# Mutations at the interface of a nanobody and 7-alpha-hydroxysteroid dehydrogenase

Target, a bacterial 7-alpha-hydroxysteroid dehydrogenase: MDLGIRGKIALVTGASQGIGRAIALGLAQEGARVLAVARSAEKLEHLVHEIKASGGEAKAIPTDLGKSEELEGLLAQIQPFGPIELFLANTGGPRPSPAQELSPMDFRQAAENLLYPLVRLMEGLLPGMKAQGFGRVLAITSLAVKEPIENLALSNTLRAAVTGYLKTLSREVAPHGITVNTLAPGYTLTERVAEVFEYRAKQQGTSLEAALAQQAQQIPTGRLGRPEEIADVALFLLSSRSSYLTGQTVVVDGGFTRSLL

Starting binder, a 121-residue nanobody (VHH): QVQLVESGGGLVQAGGSLRLSCAASGYTSGSYDMGWFRQAPGKEREGVAAMIPNEGSILYADSVKGRFTISRDKGKNTVYLQMDSLKPEDTATYYCAAAYLGADYDAAIHWGQGTQVTVSS

Backbone model:
Amino acid sequence: MDLGIRGKIALVTGASQGIGRAIALGLAQEGARVLAVARSAEKLEHLVHEIKASGGEAKAIPTDLGKSEELEGLLAQIQPFGPIELFLANTGGPRPSPAQELSPMDFRQAAENLLYPLVRLMEGLLPGMKAQGFGRVLAITSLAVKEPIENLALSNTLRAAVTGYLKTLSREVAPHGITVNTLAPGYTLTERVAEVFEYRAKQQGTSLEAALAQQAQQIPTGRLGRPEEIADVALFLLSSRSSYLTGQTVVVDGGFTRSLL
Amino acid sequence: QVQLVESGGGLVQAGGSLRLSCAASGYTSGSYDMGWFRQAPGKEREGVAAMIPNEGSILYADSVKGRFTISRDKGKNTVYLQMDSLKPEDTATYYCAAAYLGADYDAAIHWGQGTQVTVSS
């Protein structure tokens, strides 16, 4: 299947590791020109080097999206490349906490990291997408948007807010050839997740394989997903071929969640 | 930011006891897997004891079972390691660690700077 994204400009936030990195690599392999955004300049340069070594095109833009001045700087830095046609919004999740232990300030800080930058980026990116008559917006969220996850009150709240905003936006921009979706990954064996299972295996005196197998018992596929498996779905949702799919939450979780909708 | 500070290490004679403390800041919940690791000179870091909050489980390395006890003071956000019947082979730098598996792909591990325990014969 030709995804029809060769030569299109993609902005990928949270691109330095994990699912965001896998998506940036996949977009570059399909011929997109990748603008990779994350806080770690070192990790971004490693990603850009890998993309260029494979014949792709990429640029690293180190940015803390939680700081409005840096976010404005990002918008200025991407302008010379022309309109952004593909936008992947990905951020790390906020810290775990029960709802009763959180203050209003904790929610303000989570919004500064997860919600307000997204709104500002959409404000900056939409005019170019409208002028092109083409745009693909995808946000990586969490299974928290299907059902609350214990001890993740900030994520449960802010990921739902992002979903509500993007659903509303999708209906408004659809006449302009722009799709807006979210992707909710299930248990995915990122480098950070693997480190936690190595930690648990060492504490339990078991192998990494045994610790992973224990977690996998709850997943109908019998295993954790790979970042590339999440990225494959994300690439389709960012492709020219997904033109009738908008306003949706797409769950990629090996069958973990039980909800029908 | 999560920060972990160990204390309570020192020099002790074989058969003696020490109590290590790990003061945690930057988080306020028992949502983290809390544990102790140790590393002797020239050896790899190994797990010693862990508290897993969601399962309520406490785990010990075979080499320390019956001698070491992990516990927590919820009011002070502090994890303890009571080490009794110490042996020269328990000599190591002891590290506190906190780990979480967040939603479904979010994870973090945080390490303290370590505290030295030396057991003389």

In the starting complex, the binder's CDR1 lay against target Pro96, Pro98 and Glu101. CDR3 reached among target Gly93, Ile149 and Tyr187, and joined framework residues in covering the target's helical stretch from Arg192 to Gln203.

All structures and binding effects here were computed and would need experimental confirmation. Each variant was made from, and compared with, the best design so far, termed the reference. Mutations always refer to the binder, and numbering is sequential along each chain rather than by an antibody scheme.

## CDR3 at the target's Gly93 loop

Predicted binding to the target under p.Asp106Ile was severely impaired. In the reference, Asp106 of CDR3 hydrogen-bonded to the backbone of target Gly93, which an isoleucine side chain cannot do. The variant could not be placed reliably on the target, so the need for a polar group here remained an inference.

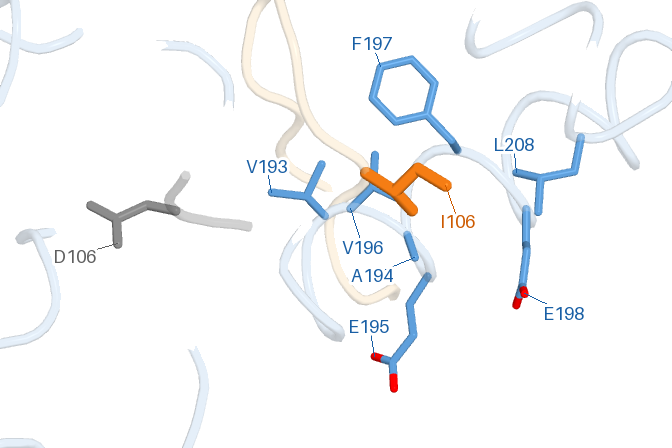
p.Asp106Ile laid onto the reference pose, with the old side chain in gray, the new one in orange, and target Val193 to Glu198 and Leu208 in blue. These views use one predicted model apiece and draw its polar contacts as dashes; a bond that most other predictions lack is treated as absent in the text.

## CDR1

For this binder, p.Met34Val was predicted to be binding-neutral. Both methionine and valine only grazed target Tyr199, suggesting little dependence on this CDR1 side chain. Binder Ser29 lost its packing against target Pro98 without evident cost, and the mutation was not retained.

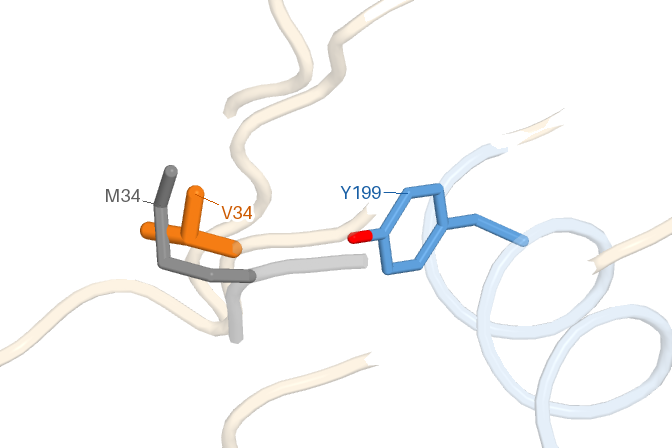
p.Met34Val beside target Tyr199.

Carrying p.Gly30Ser, the binder was predicted to bind better than the reference. Glycine had made no persistent contact, whereas serine hydrogen-bonded to target Glu101, whose carboxylate is a natural partner for a small hydroxyl donor. Binder Asn54 also gained a hydrogen bond to target Asn151. These bonds apparently outweighed the lost packing of binder Ser29 and Leu59 against target Pro98 and Gln204, respectively. This variant became the reference.

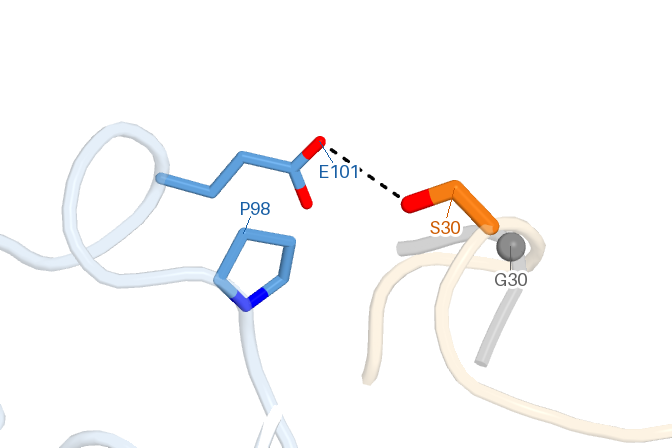
p.Gly30Ser with target Pro98 and Glu101.

## The centre of CDR3 and surrounding positions

Following p.Ala103Pro, the binder was expected to bind about as strongly as before. Proline kept alanine's contacts with target Ile149 and Tyr187 and extended to Phe256. The hydrophobic patch accommodated the ring without clear benefit, and the reference was unchanged.

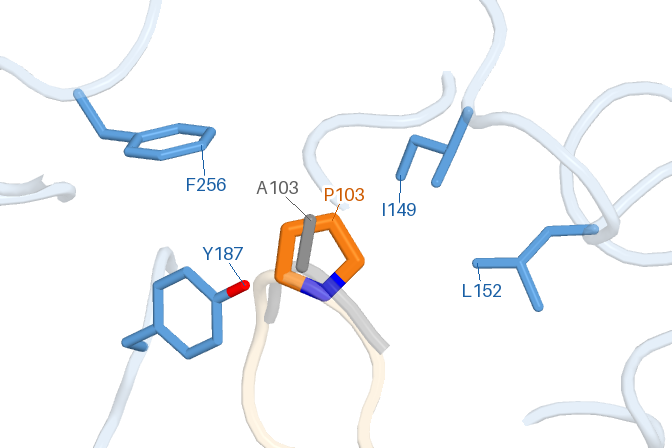
p.Ala103Pro among target Ile149, Leu152, Tyr187 and Phe256.

The computed annotation for p.Tyr105Gly was affinity-neutral. Tyrosine had rested against target Ile19, Ile140 and Pro185 and hydrogen-bonded to the Thr141 backbone, while glycine merely brushed target Gly186 and Val193. The contacts did not explain why so large a truncation was tolerated. The variant was not adopted.

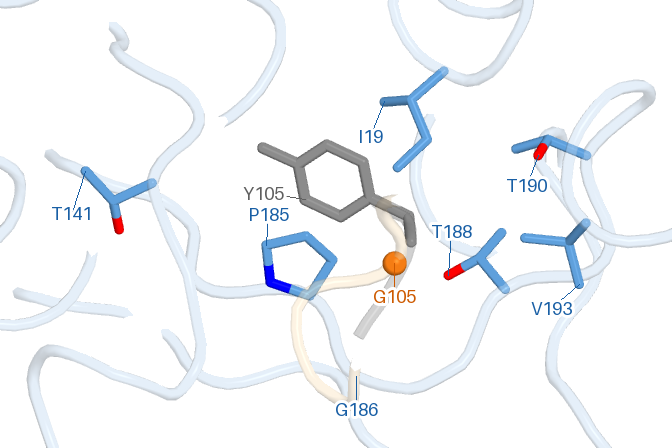
p.Tyr105Gly with target Ile19, Thr141, Pro185, Gly186 and Val193.

Modelled binding under p.Asp104Ile was impaired. The aspartate's hydrogen bond to target Ser142 gave way to packing against Leu143 and Gly186, and binder Leu101 lost contact with target Tyr187. Nonpolar contact seemed a poor substitute for the polar interaction, and the aspartate stayed.

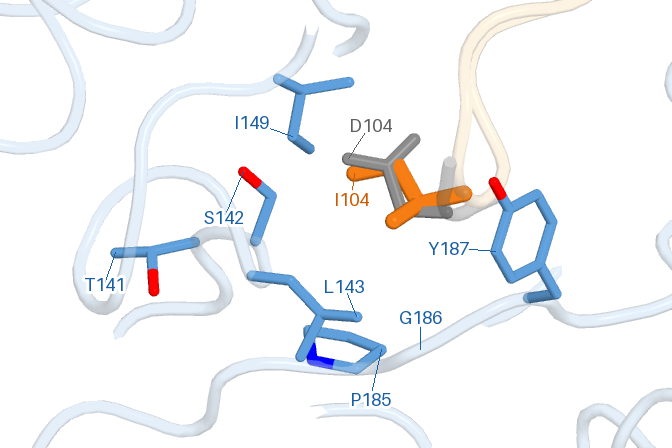
p.Asp104Ile near target Ser142, Leu143, Gly186 and Tyr187.

Together, p.Thr28Leu, p.Asp33Ser and p.Ala103Val were predicted to hinder binding. In CDR1, Thr28 had hydrogen-bonded to target Glu101, and binder Asp33 had formed a salt bridge with target Arg200 and a backbone hydrogen bond to Tyr199. Neither replacement held a steady contact. In CDR3, Val103 added target Gly186 to alanine's partners, but neighbouring contacts shifted and binder Asp104 lost its bond to target Ser142. The polar losses plausibly outweighed new hydrogen bonds elsewhere, although no single mutation could be blamed. None was kept.

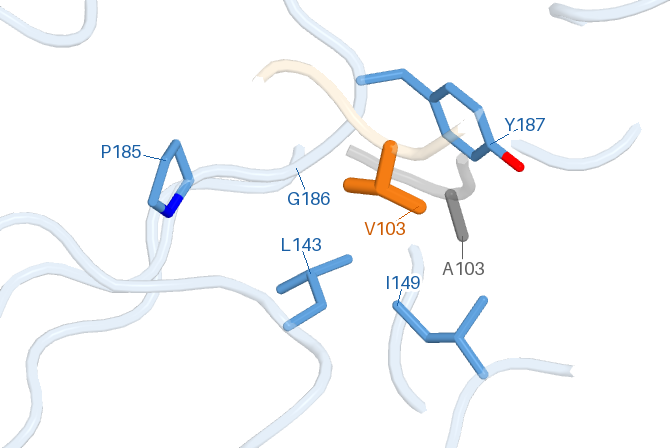
p.Ala103Val with target Ile149, Gly186 and Tyr187.

Carrying p.Ala97Arg, p.Asp104Gly and p.Ala107Trp, the binder was predicted to bind far worse than the reference. Within CDR3, Ala97 had sat against target Tyr199, Asp104 had bonded to target Ser142, and Ala107 had lain against target Arg192 and Val193. No reliable complex emerged, and the variant was dropped. Crowding at either former alanine and loss of the hydrogen bond were possible causes that could not be separated.

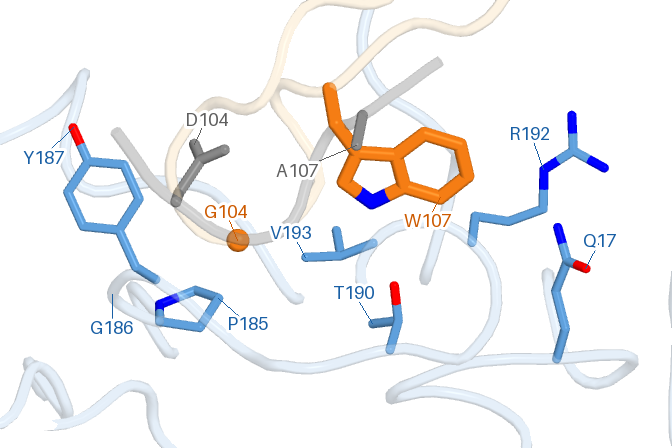
p.Asp104Gly and p.Ala107Trp near target Gly186, Tyr187, Arg192 and Val193.

Following p.Gly102Asp, the binder was expected to bind more weakly. Glycine had lightly touched target Leu152 and Tyr187, whereas aspartate packed against Leu152. Binder Asp104 gained a hydrogen bond to target Ser155 and a salt bridge with Arg159, and binder Tyr105 switched its hydrogen bond from target Thr141 to Asn90. The cost of placing a charge against leucine may have exceeded these gains, and the reference stood.

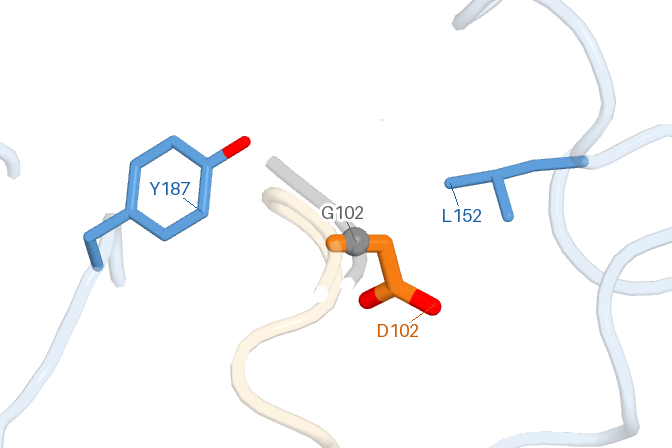
p.Gly102Asp beside target Leu152 and Tyr187.

The combination of p.Ile52Met, p.Ala103Pro and p.Tyr105Gly was computed to be affinity-enhancing. Binder Pro103 packed against target Ile149, Tyr187 and Phe256, and now also formed a main-chain hydrogen bond with Tyr187. Binder Gly105 replaced the tyrosine's interactions with glancing contacts, while CDR2 position 52 had no stable contact before or after. Both CDR3 mutations had been neutral alone, so glycine may have let the proline-bearing loop settle, but a contribution from methionine could not be excluded. All three entered the reference.

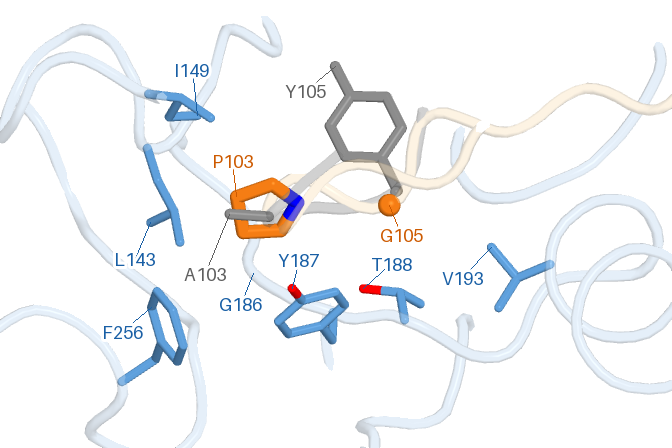
p.Tyr105Gly and p.Ala103Pro with target Ile149, Gly186, Tyr187, Val193 and Phe256.

## CDR3 against the target helix and Leu152

Predicted binding under p.Ala107Asp was impaired. Alanine had packed against target Arg192 and Val193; aspartate kept the Val193 contact and bonded to Arg192 through its own backbone, without forming a salt bridge. Binder Asp104 gained polar contacts with target Ser155 and Arg159, but binder Pro103 lost its main-chain bond to target Tyr187. The larger, charged residue may have displaced the loop, and it was not retained.

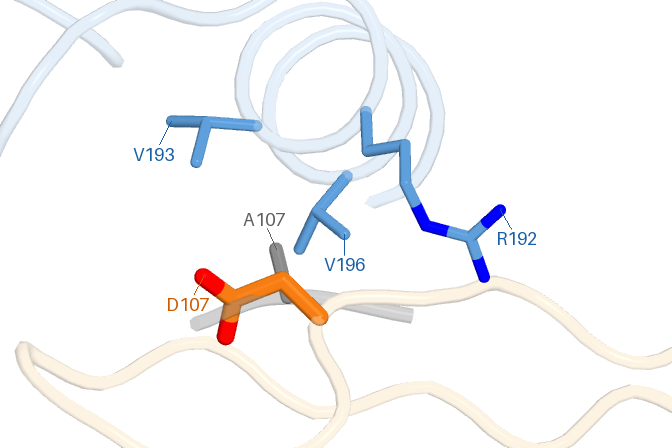
p.Ala107Asp against target Arg192, Val193 and Val196.

For this binder, p.Gly102Thr was predicted to help binding. Where glycine had only skimmed target Tyr187, threonine packed against target Pro96 and Leu152. Being uncharged and bearing a methyl group, it probably suited this nonpolar surface better than aspartate had. Binder Ser29 and Ser30 gained hydrogen bonds to target Pro96 and Glu101, respectively, although binder Gly35 lost one to target Tyr199. The mutation was carried forward.

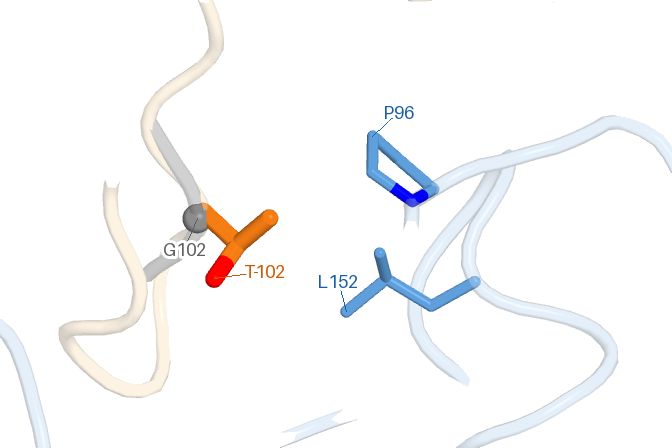
p.Gly102Thr with target Pro96 and Leu152.

Carrying p.Ile109Val, the binder was modelled as binding better than the reference. Isoleucine had packed only against target Tyr199 in that reference, whereas valine met Glu195, Val196 and Tyr199. Binder framework residue Gly47 also gained a main-chain hydrogen bond with target Lys202. The shorter side chain may have allowed closer seating along the helix, and this variant became the reference.

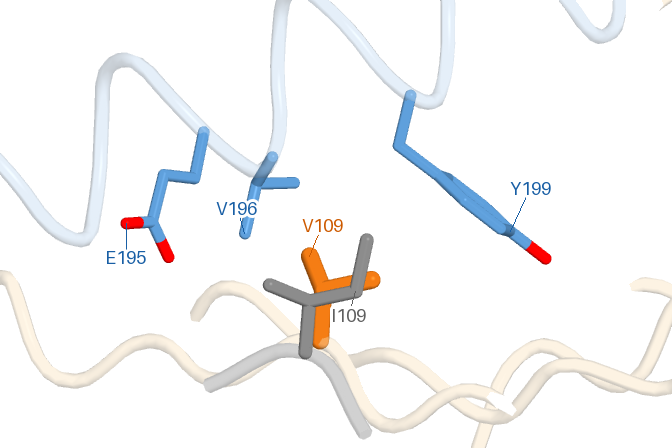
p.Ile109Val against target Glu195, Val196 and Tyr199.

Following p.Ala107Gly, the binder was expected to bind about as strongly as before. Packing against target Arg192 and Val193 was exchanged for a backbone hydrogen bond to Arg192, which also gained a salt bridge with binder Asp106. Such adjustments may have offset the missing methyl group. Alanine was kept.

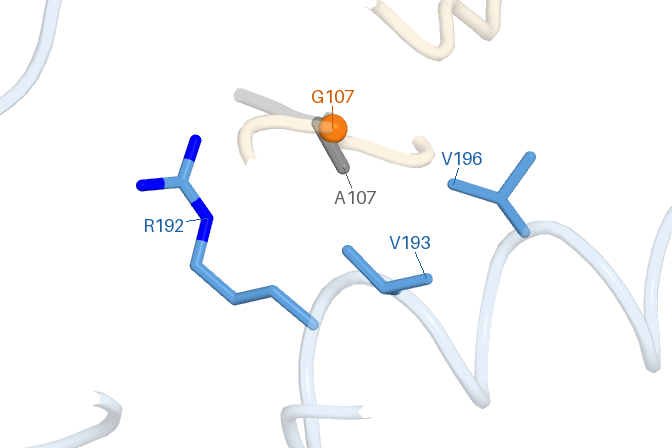
p.Ala107Gly beside target Arg192, Val193 and Val196.

The computed annotation for p.Ala107Val was strongly affinity-reducing. The variant yielded no dependable pose and was discarded. Given the results with glycine and aspartate, the space that alanine occupied against target Arg192 and Val193 was probably too tight for a branched side chain.

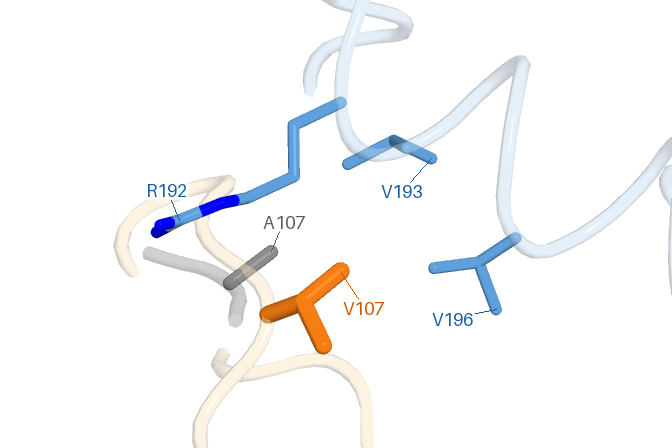
p.Ala107Val with target Arg192, Val193 and Val196.

## The CDR2 edge

Predicted binding under p.Leu59Glu was preserved. Neither the reference leucine nor the glutamate made a lasting target contact, consistent with a peripheral position where a charge could remain solvated. The mutation was not adopted.

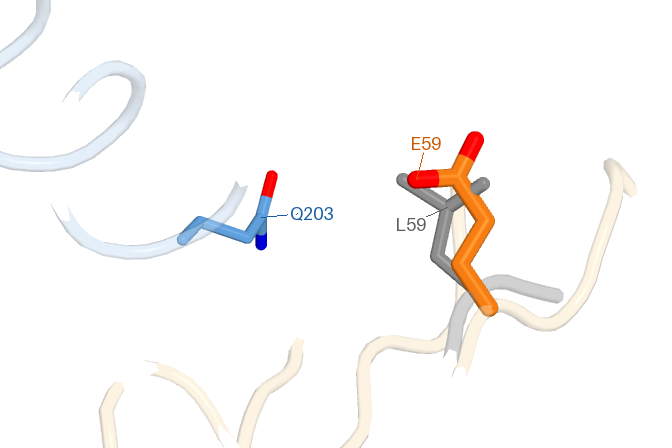
p.Leu59Glu near target Gln203.

## The whole interface

The best design combined p.Gly30Ser, p.Ile52Met, p.Gly102Thr, p.Ala103Pro, p.Tyr105Gly and p.Ile109Val. It was predicted to bind far better than the starting nanobody, with a confidently modelled interface.

Final binder: QVQLVESGGGLVQAGGSLRLSCAASGYTSSSYDMGWFRQAPGKEREGVAAMMPNEGSILYADSVKGRFTISRDKGKNTVYLQMDSLKPEDTATYYCAAAYLTPDGDAAVHWGQGTQVTVSS

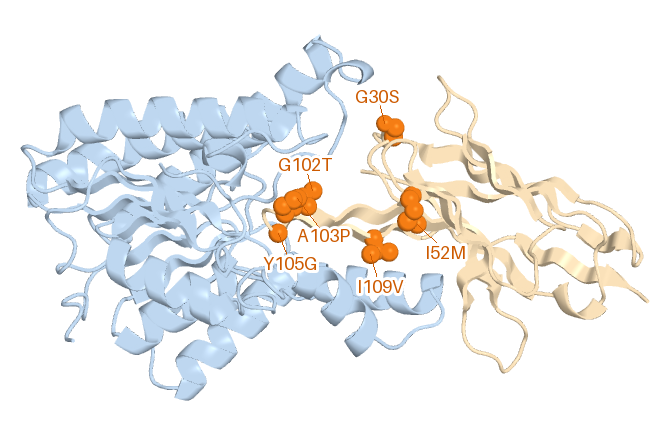
The final complex, with the target in pale blue, the binder in pale orange and side chains that differ from the start as orange spheres.

The predictions favored compact side chains along the target helix: alanine or glycine at binder position 107 and valine at 109, with binder Phe37, Ala97, Ala99 and Trp111 gathered around target Tyr199. In central CDR3, they favored uncharged threonine at 102 against target Leu152, and proline at 103 against target Ile149, Tyr187 and Phe256, though proline brought a gain only alongside binder Gly105 and Met52. They also favored polar partners for polar groups, pairing binder Ser30 with target Glu101, binder Asp104 with target Ser142, and binder Asp106 with the backbone of target Gly93.

The changes to avoid, on these predictions, were side chains larger than alanine at binder position 107, a negative charge at 102, and hydrophobic replacement of the aspartates at 104 and 106. Added contacts alone did not ensure better predicted binding, which appeared to depend more on matching each side chain's size and polarity to the surface it faced.